Editing an antibody Fv against a Mycoplasma surface protein

The target was a BspA family leucine-rich repeat surface protein from Mycoplasma capricolum, possibly just one domain of it: PKEIKSLRNAFANRFEHHKEVTGFETWDTSEIIDMSYTFYNNETINVDLSSWKTDKVTNMQGMFKNAIKFNNNGKPLSWNTTKVT

The starting antibody Fv, with each chain numbered sequentially, was: VH: EVQLQQSGAELVKPGASVKLSCKASGYTYNFEDIHWVKQRPGQGLEWIGLIITFDGETYYNEKFKTRATLTVDKSSSTAYMQLSSLTSEDSAVYYCARLKLLDIPDDEDVWGTGTTVTVSS VL: QIVLTQSPALMAASPGEKVTITCSVSSSIKTSNLHWYQQKSETSPKPWIYGTSKLASGVPIRFSGSGSGTSYSLTISSLEAEDAATYYCQQVKKAPVTFGGGTKLEIK

Predicted complex (target, then binder):
């Protein structure tokens, strides 16, 4: 599979009515550098993202802005954000 | 700088299909969503659809949904639009574009220069 | 579908005049959903105004935009010859993305 380094706006709501995408919570994110606006305005997202690796991420600006239902499916979220600026 | 390079002009017969390409360059990482827009000579702009380049999800204008197919090839950073069952009404310039859909910073439009499709009998 | 109706479809004005172009939207949208484009003949549309009022890169400050709900406008405070073009409004609230029919602005 090809190396992807950015999830910028990947699951952001493009329109008022957005198609839901599932299964991404198990993806290998270990090479991701940019997670800015990943779920921007995604008003339905609420999945457990604890398995996502964030060690290389430098940008999480706006990642969950207006993601009003997100609560990591009710579980604690513990990400390595040491490189986030 | 981000640029979208479109394929050359097409001359096709009624009833045929055409597949237009849109190659993205200048992205630091993966290229972003590509929209397709039609403009007939001397007329306005008509949105055909959107492909989310990350996962291949598509949105279509219902007017084109049965005849247009949007695809991407991530390895070549190229988006495609295939339009089938062509009629003279399909003679137009077709643009690919990154359009600003989200209210987020540093996200401006990029438009290709367009591909002219001429459908003639 | 959200329909955008531009007025006027065609207009001419002299250099130095104030020009206003309107865009009526068939249902209420957010100001962040309304964009304007400038298009000159034989070229692709250029982004002009984003989110009702934010000028795109390189756009002269004589241009401004305003509006809310169903009524939006683009204003040129003092017309210059280079402003002759067709202007389109666009909504991005709802698929399909739709454009106004355009306003062709000519110089007298």
């Amino acid at each position: 599979p090809k190396e992807i380094k950015s999830l910028r706006n990947a699951f952001a709501n493009r329109f008022e009515h957005h198609k839901e995408v599932t299964g991404f919570e198990t993806w290998d994110t270990s090479e991701i550098i940019d997670m800015s606006y990943t779920f921007y305005n995604n008003e339905t997202i609420n999945v457990d993202l604890s398995s996502w690796k964030t060690d290389k991420v430098t940008n999480m600006q706006g990642m969950f802005k207006n993601a009003i239902k997100f609560n990591n499916n009710g579980k604690p979220l513990s990400w390595n954000t040491t490189k986030v600026t | 700088e981000v640029q979208l390079q479109q394929s050359g002009a097409e001359l096709v017969k009624p009833g045929a299909s055409v597949k237009l390409s849109c190659k993205a360059s200048g992205y630091t990482y993966n290229f972003e969503d590509i929209h397709w827009v039609k403009q007939r000579p001397g007329q306005g702009l008509e949105w055909i659809g959107l492909i989310i380049t990350f996962d291949g999800e598509t949105y279509y204008n219902e007017k084109f949904k049965t005849r247009a197919t949007l695809t991407v090839d991530k390895s070549s950073s190229t988006a495609y639009m295939q339009l089938s069952s062509l009629t003279s009404e399909d003679s137009a310039v077709y643009y690919c574009a990154r359009l600003k859909l989200l209210d987020i910073p540093d996200d401006e439009d990029v438009w290709g220069t367009g591909t002219t499709v001429t459908v003639s009998s | 579908q959200i329909v955008l109706t531009q007025s006027p479809a065609l207009m001419a004005a002299s250099p130095g005049e104030k020009v206003t172009i309107t865009c009526s939207v068939s249902s209420s949208i957010k100001t962040s959903n309304l964009h304007w484009y400038q298009q000159k003949s034989e070229t692709s549309p250029k982004p002009w105004i984003y989110g009702t009022s934010k000028l795109a890169s390189g756009v002269p400050i004589r241009f401004s935009g305003s509006g809310s709900g169903t009524s939006y406008s683009l204003t040129i405070s003092s017309l210059e010859a280079e402003d002759a073009a067709t202007y389109y409004c666009q909504q991005v609230k709802k698929a399909p993305v739709t454009f106004g029919g355009g306003t062709k602005l000519e110089i007298k």

Every structure and binding effect described here was computed, so each is a plausible prediction and none is a measurement.

The first step was heavy E32->S, at a CDR-H1 glutamate that grazed target R8 and N9. With this edit, the binder was predicted to hold the target much as before. The serine made no lasting contact, while light K94 gained a salt bridge to target E16. The glutamate seemed to contribute little, and the starting design remained the template for further edits.

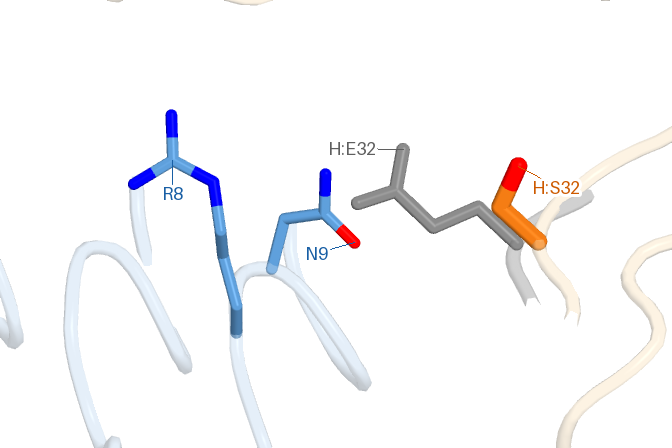
Heavy E32->S is shown with the old side chain in gray, the new one in orange, and target R8 and N9 in blue. Throughout, dashed lines are the polar contacts of just the one model drawn; some don't hold up in repeat predictions, and the text doesn't count them.

Light K94->S replaced a CDR-L3 lysine that brushed target F15, E16 and H17. The predicted effect was that binding got neither stronger nor weaker, so the template stood. The serine skimmed only target F15, and heavy E57 left target K19. Light K93 formed a salt bridge with target E16, perhaps compensating.

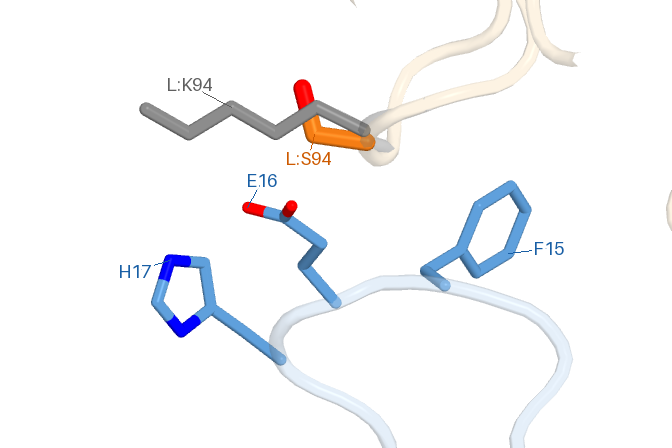
Light K94->S is shown with target F15, E16 and H17.

Next came heavy Y29->N/I104->W. The CDR-H1 tyrosine had rested on target K5, S6 and I33, and the CDR-H3 isoleucine on target Y37 and Y40. When the pair was tried, modelled binding dropped, and it was discarded. Heavy N29 only grazed target D34, heavy W104 traded target Y37 for N9, and heavy N30 lost its hydrogen bond to the target K5 backbone. Either edit could have been responsible.

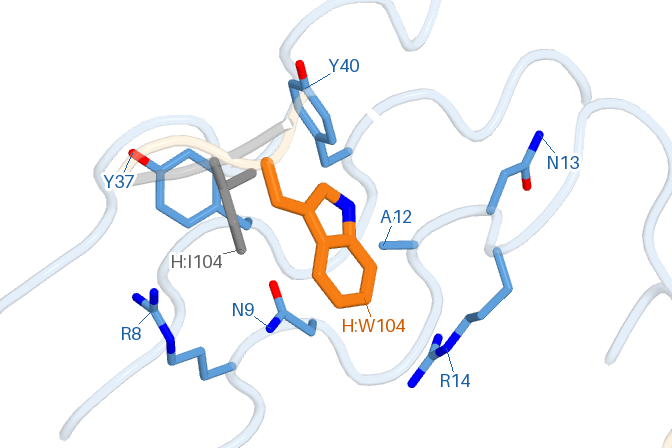
Heavy I104->W is shown among target residues including N9, Y37 and Y40.

Heavy D107->N swapped an acid for its neutral amide at a CDR-H3 position in faint contact with target R8. There was reason to expect stronger binding, and this became the template. The asparagine still only brushed target R8. Elsewhere, light K93 and K94 both formed salt bridges with target E16, while heavy N30 lost its bond to target K5. Removing the charge may have acted indirectly, since the local contacts did not explain the gain.

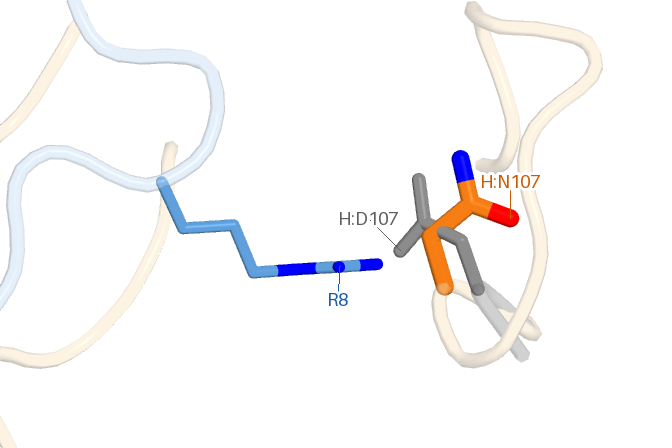
Heavy D107->N is shown beside target R8.

Heavy N30->S shortened a CDR-H1 residue that hydrogen-bonded to the backbone of target S6. The computed binding call was about level with the template, which stayed. The serine lost the bond and barely reached target S6, suggesting that this bond alone was worth little.

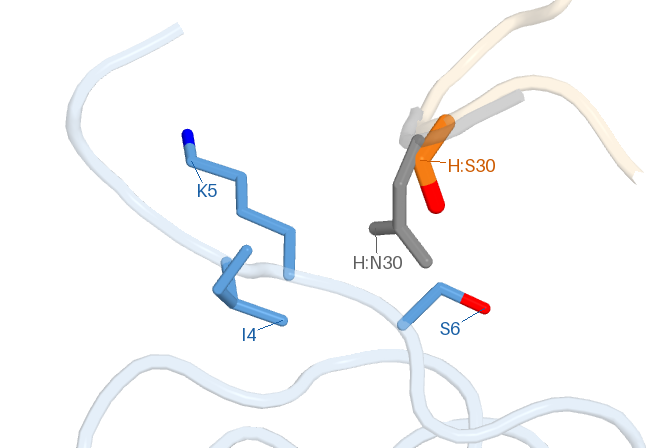
Heavy N30->S is shown with target I4, K5 and S6.

Heavy I52->Y put a ring where a CDR-H2 isoleucine had leaned on target R14. With tyrosine, the binder was predicted to bind less avidly, and the edit was dropped. The ring reached both target R14 and K19, but heavy F54 lost target A10 and F11, and heavy W47 lost target F15. The added bulk probably disturbed the surrounding hydrophobic packing.

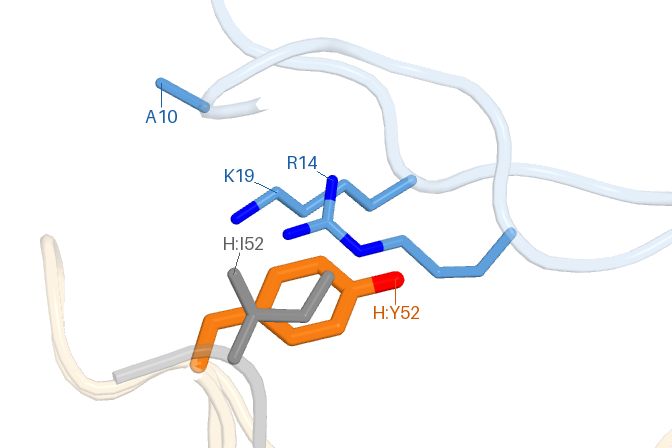
Heavy I52->Y is shown with target A10, R14 and K19.

The following step combined heavy N30->H/I52->V with light V92->A. Heavy N30 had bonded to the target S6 backbone, heavy I52 had lain against target R14, and light V92 in CDR-L3 had skimmed target R14 and F15. The expected effect was weaker binding, so none was kept. Both heavy replacements preserved their contacts, but heavy L101 lost target R14 and light K94 lost target E16. Two smaller side chains may have loosened this region, though the three edits could not be separated.

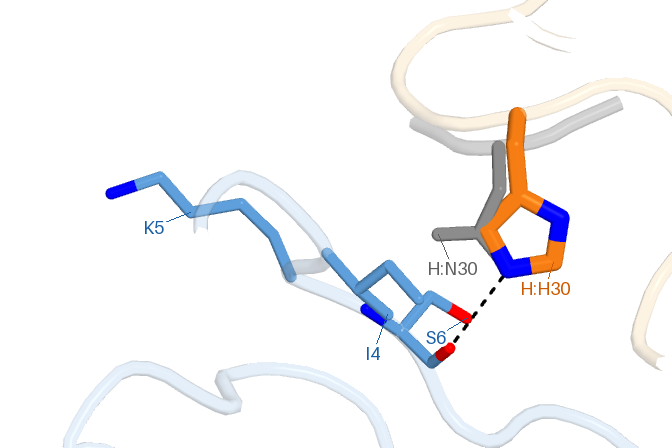
Heavy N30->H is shown with target I4, K5 and S6.

Heavy T58->V/light K94->S changed a CDR-H2 threonine that brushed target K19 and a lysine that now formed a salt bridge with target E16. When these were tried, modelled binding held steady, and so did the template. The valine had no stable contact and the serine gave up the salt bridge. A new backbone hydrogen bond between light K93 and target E16 may have offset the loss.

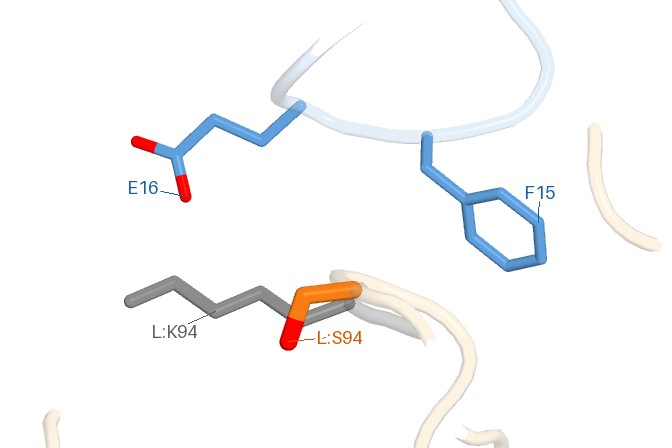
Light K94->S is shown with target F15 and E16.

Heavy I52->L changed the branching of the side chain against target R14. There was reason to expect about the same binding, and the template kept isoleucine. Leucine maintained that contact, while heavy N30 and light K93 gained hydrogen bonds to the target backbone and heavy W47 left target F15. An aliphatic residue of equal size apparently served equally well.

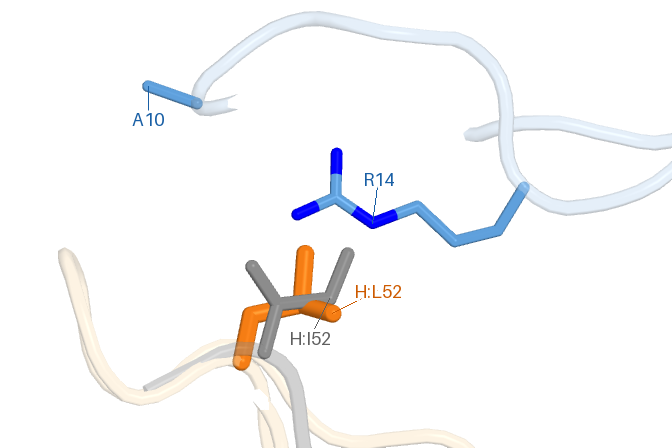
Heavy I52->L is shown with target A10 and R14.

Heavy Y29->I/L102->Y altered the tyrosine on target K5, S6 and I33 and a CDR-H3 leucine on target N9 and Y40. The computed call was binding far weaker than the template's, and the pair was set aside. Heavy Y102 added contacts with target A12, N13 and R14, including a hydrogen bond to the arginine. Heavy I29, however, had no stable partner, heavy N30 lost its bond to target S6, and heavy E32 lost a salt bridge to target R8. Disruption of CDR-H1 was a plausible cause, although neither edit was tested alone.

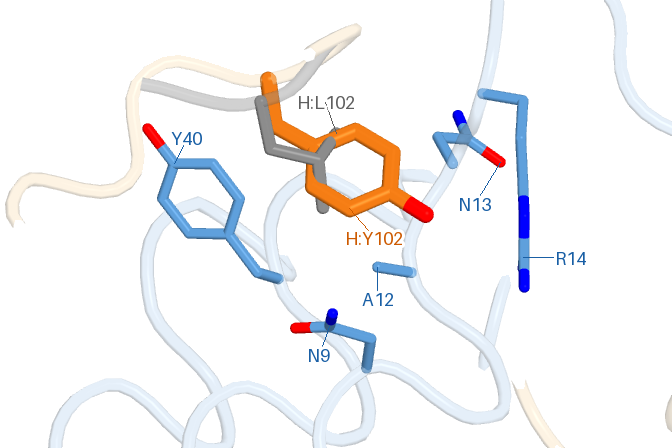
Heavy L102->Y is shown with target N9, A12, N13, R14 and Y40.

Heavy Y29->F/N30->L/L101->V changed the same tyrosine, its neighbor bonded to target S6, and a CDR-H3 leucine lying on target R14 and F15. With these edits, the binder was expected to bind less avidly, so the template stood. The valine kept both partners, but heavy F29 lost steady contact and heavy L30 only grazed target I4. The binder shifted on the target, breaking the salt bridges from heavy E32 and D33 to target R8 and R14. Losing two polar groups from CDR-H1 may have contributed.

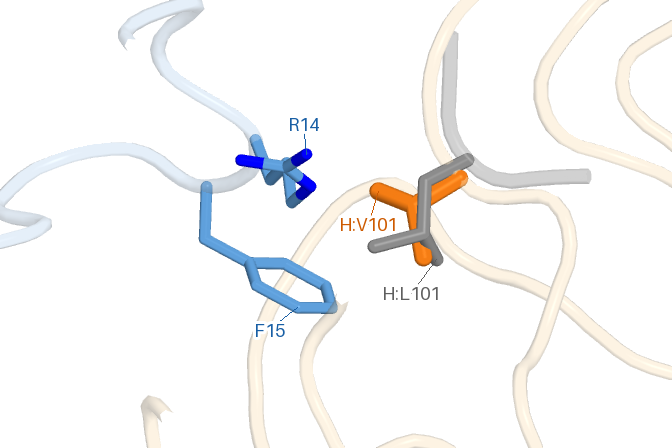
Heavy L101->V is shown with target R14 and F15.

Heavy L50->F/D55->L edited two CDR-H2 residues, a leucine against target F15 and an aspartate with no regular partner. The predicted effect was stronger binding, and both entered the template. Heavy F50 covered target R14 and F15, as heavy W47 and Y59 withdrew from the latter. Heavy L55 took over target F11 from heavy F54. An aromatic ring can lie against both arginine and phenylalanine, and leucine suits a nonpolar surface better than aspartate does, so either edit or both may have helped.

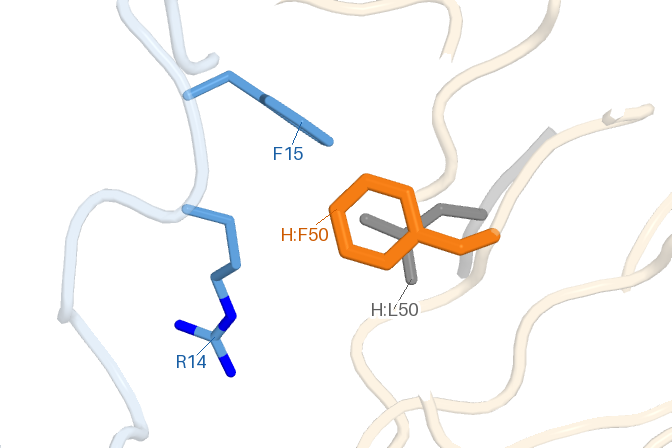
Heavy L50->F is shown with target R14 and F15.

Light K94->R replaced a lysine that, in this template, only skimmed target F15 and E16. When arginine was tried, modelled binding held steady, and it was not adopted. It formed a salt bridge with target E16, which suggested that another charge pair there added little by itself.

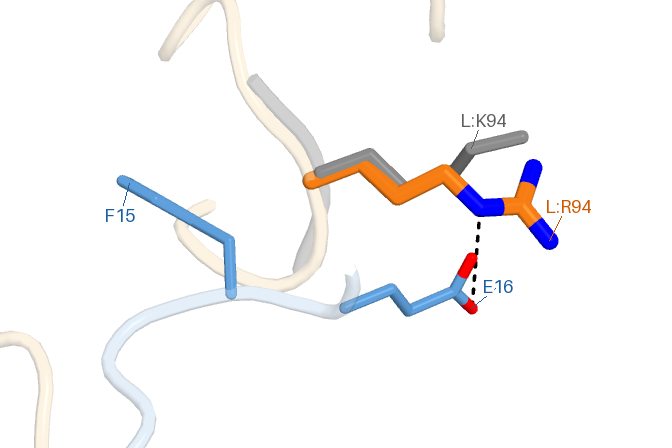
Light K94->R is shown with target F15 and E16.

Heavy Y29->E was a lone edit to the tyrosine, which now spanned target K5, S6, I33 and D34. There was reason to expect weaker binding, and tyrosine stayed. The glutamate merely brushed target R8. Heavy N30 lost its packing against target I4 and its bond to target K5, and heavy E32 lost its salt bridge. The tyrosine probably both covered this patch and held its loop in position.

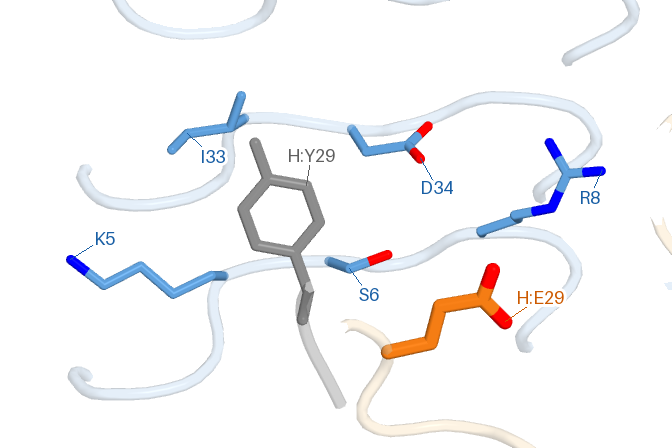
Heavy Y29->E is shown with target K5, S6, R8, I33 and D34.

Another step joined heavy F54->P to light V92->T/K94->R. The CDR-H2 phenylalanine had sat against target P1, I4, L7, A10 and W27. Light V92 had grazed target R14 and F15, and light K94 target F15 and E16. The computed binding call was an improvement, and all three joined the template. Proline touched the hydrophobic patch only lightly, while heavy L55 reached target W27. The threonine stayed peripheral, the arginine formed a salt bridge with target E16, and heavy E32 gained packing against target R8 and a hydrogen bond to target N9. Proline may have reshaped its loop favorably, but the credit could not be assigned, and arginine alone had made no clear difference.

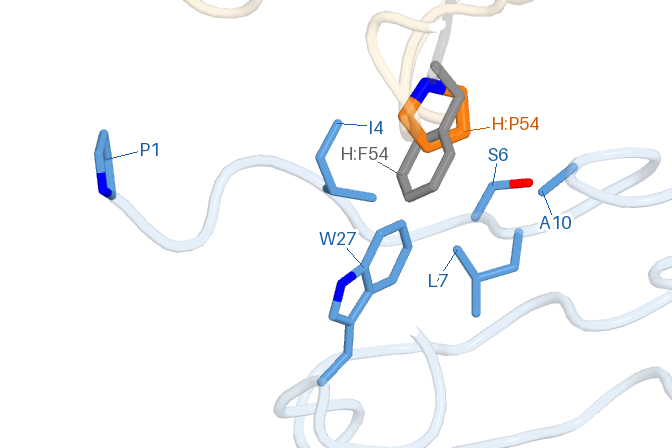
Heavy F54->P is shown with target P1, I4, S6, L7, A10 and W27.

Heavy F50->L/L102->F came with light K93->L. Heavy F50 had contacted target R14 and F15, and heavy L102 target N9, R14 and Y40. Light K93 had held target E16 through packing, a salt bridge and a backbone hydrogen bond. With these edits, predicted binding was much as before, and the template was retained. Heavy L50 lost target R14, while heavy F102 added target A12 and N13. Light L93 lost the salt bridge but kept the packing and the backbone bond, which needs no charged side chain. Gains and losses may have cancelled.

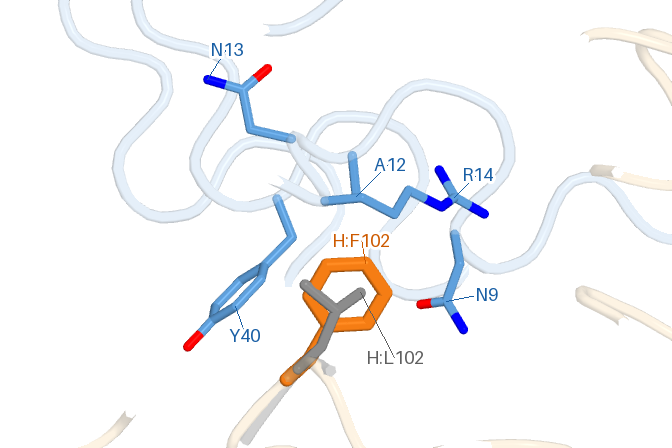
Heavy L102->F is shown with target N9, A12, N13, R14 and Y40.

Heavy D103->Y/I104->N changed adjacent CDR-H3 residues, an aspartate grazing target Y40 and the isoleucine against target Y37 and Y40. The predicted effect was far weaker binding, and the pair was rejected. The binder could not be placed reliably on the target, leaving no contacts to interpret. A polar asparagine may have suited the two aromatic rings poorly, or the new tyrosine may have distorted the loop.

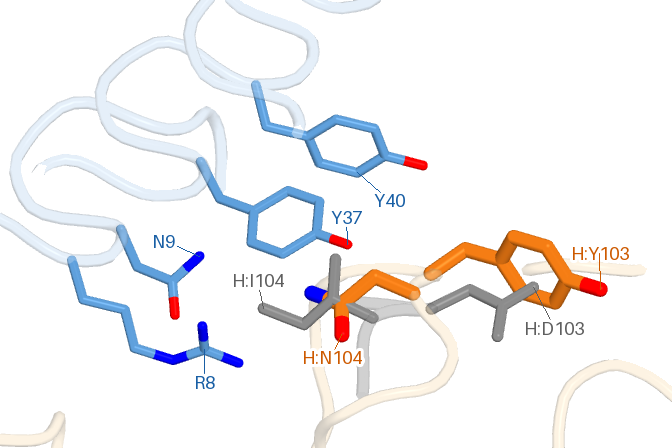
Heavy D103->Y/I104->N is shown with target R8, N9, Y37 and Y40.

Light I29->V trimmed a CDR-L1 residue with no lasting target contact. When it was tried, modelled binding stayed level and the template was unchanged. The valine also made no steady contact, which probably explained the lack of effect.

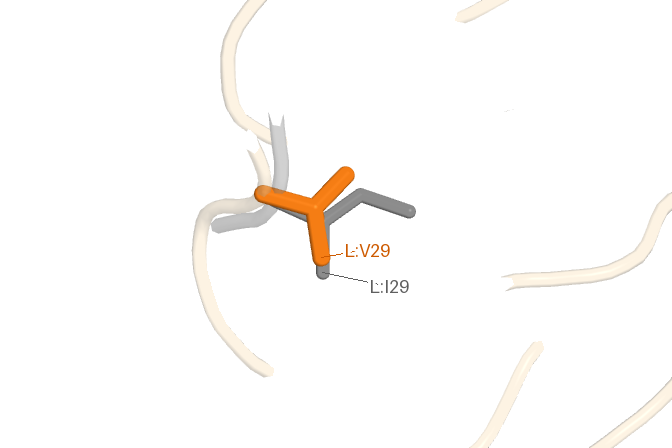
Light I29->V is shown with no target residue close enough to draw.

The best design carried heavy L50->F/F54->P/D55->L/D107->N and light V92->T/K94->R. It was predicted to bind far better than the starting Fv, with moderate confidence in the modelled interface.

Its sequence was: VH: EVQLQQSGAELVKPGASVKLSCKASGYTYNFEDIHWVKQRPGQGLEWIGFIITPLGETYYNEKFKTRATLTVDKSSSTAYMQLSSLTSEDSAVYYCARLKLLDIPDNEDVWGTGTTVTVSS VL: QIVLTQSPALMAASPGEKVTITCSVSSSIKTSNLHWYQQKSETSPKPWIYGTSKLASGVPIRFSGSGSGTSYSLTISSLEAEDAATYYCQQTKRAPVTFGGGTKLEIK

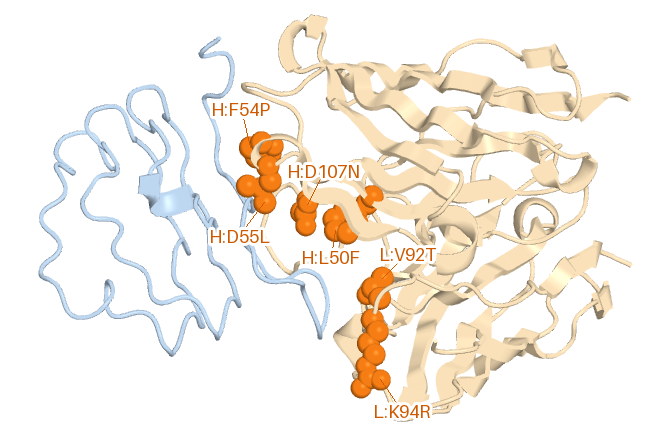
The final complex is shown with the target in pale blue, the binder in pale orange, and the side chains that differ from the start as orange spheres.

Against this target, the predictions favored a hydrophobic cradle around target R14 and F15, built from heavy F50, I52 and L101 and light A95 and V97, with heavy D33 pairing with the arginine. Heavy position 52 accepted isoleucine or leucine, while the bulkier tyrosine did worse. They also favored tyrosine at heavy 29, over target K5, S6, I33 and D34, and isoleucine at heavy 104, against target Y37 and Y40. Every step replacing either lowered predicted binding, although only heavy Y29->E was tested alone.

The favored designs shed two acids, with asparagine at heavy 107 and leucine at heavy 55. That leucine ended up facing target A10, F11 and W27, next to a proline at heavy 54, though both arrived in combined edits. Basic residues at light 93 and 94 complemented target E16, but individual salt bridges there appeared dispensable. Overall, the predictions favored keeping the nonpolar patches covered, and argued against crowding heavy 52, pulling CDR-H1 off the target, or disturbing CDR-H3 where it met the two target tyrosines.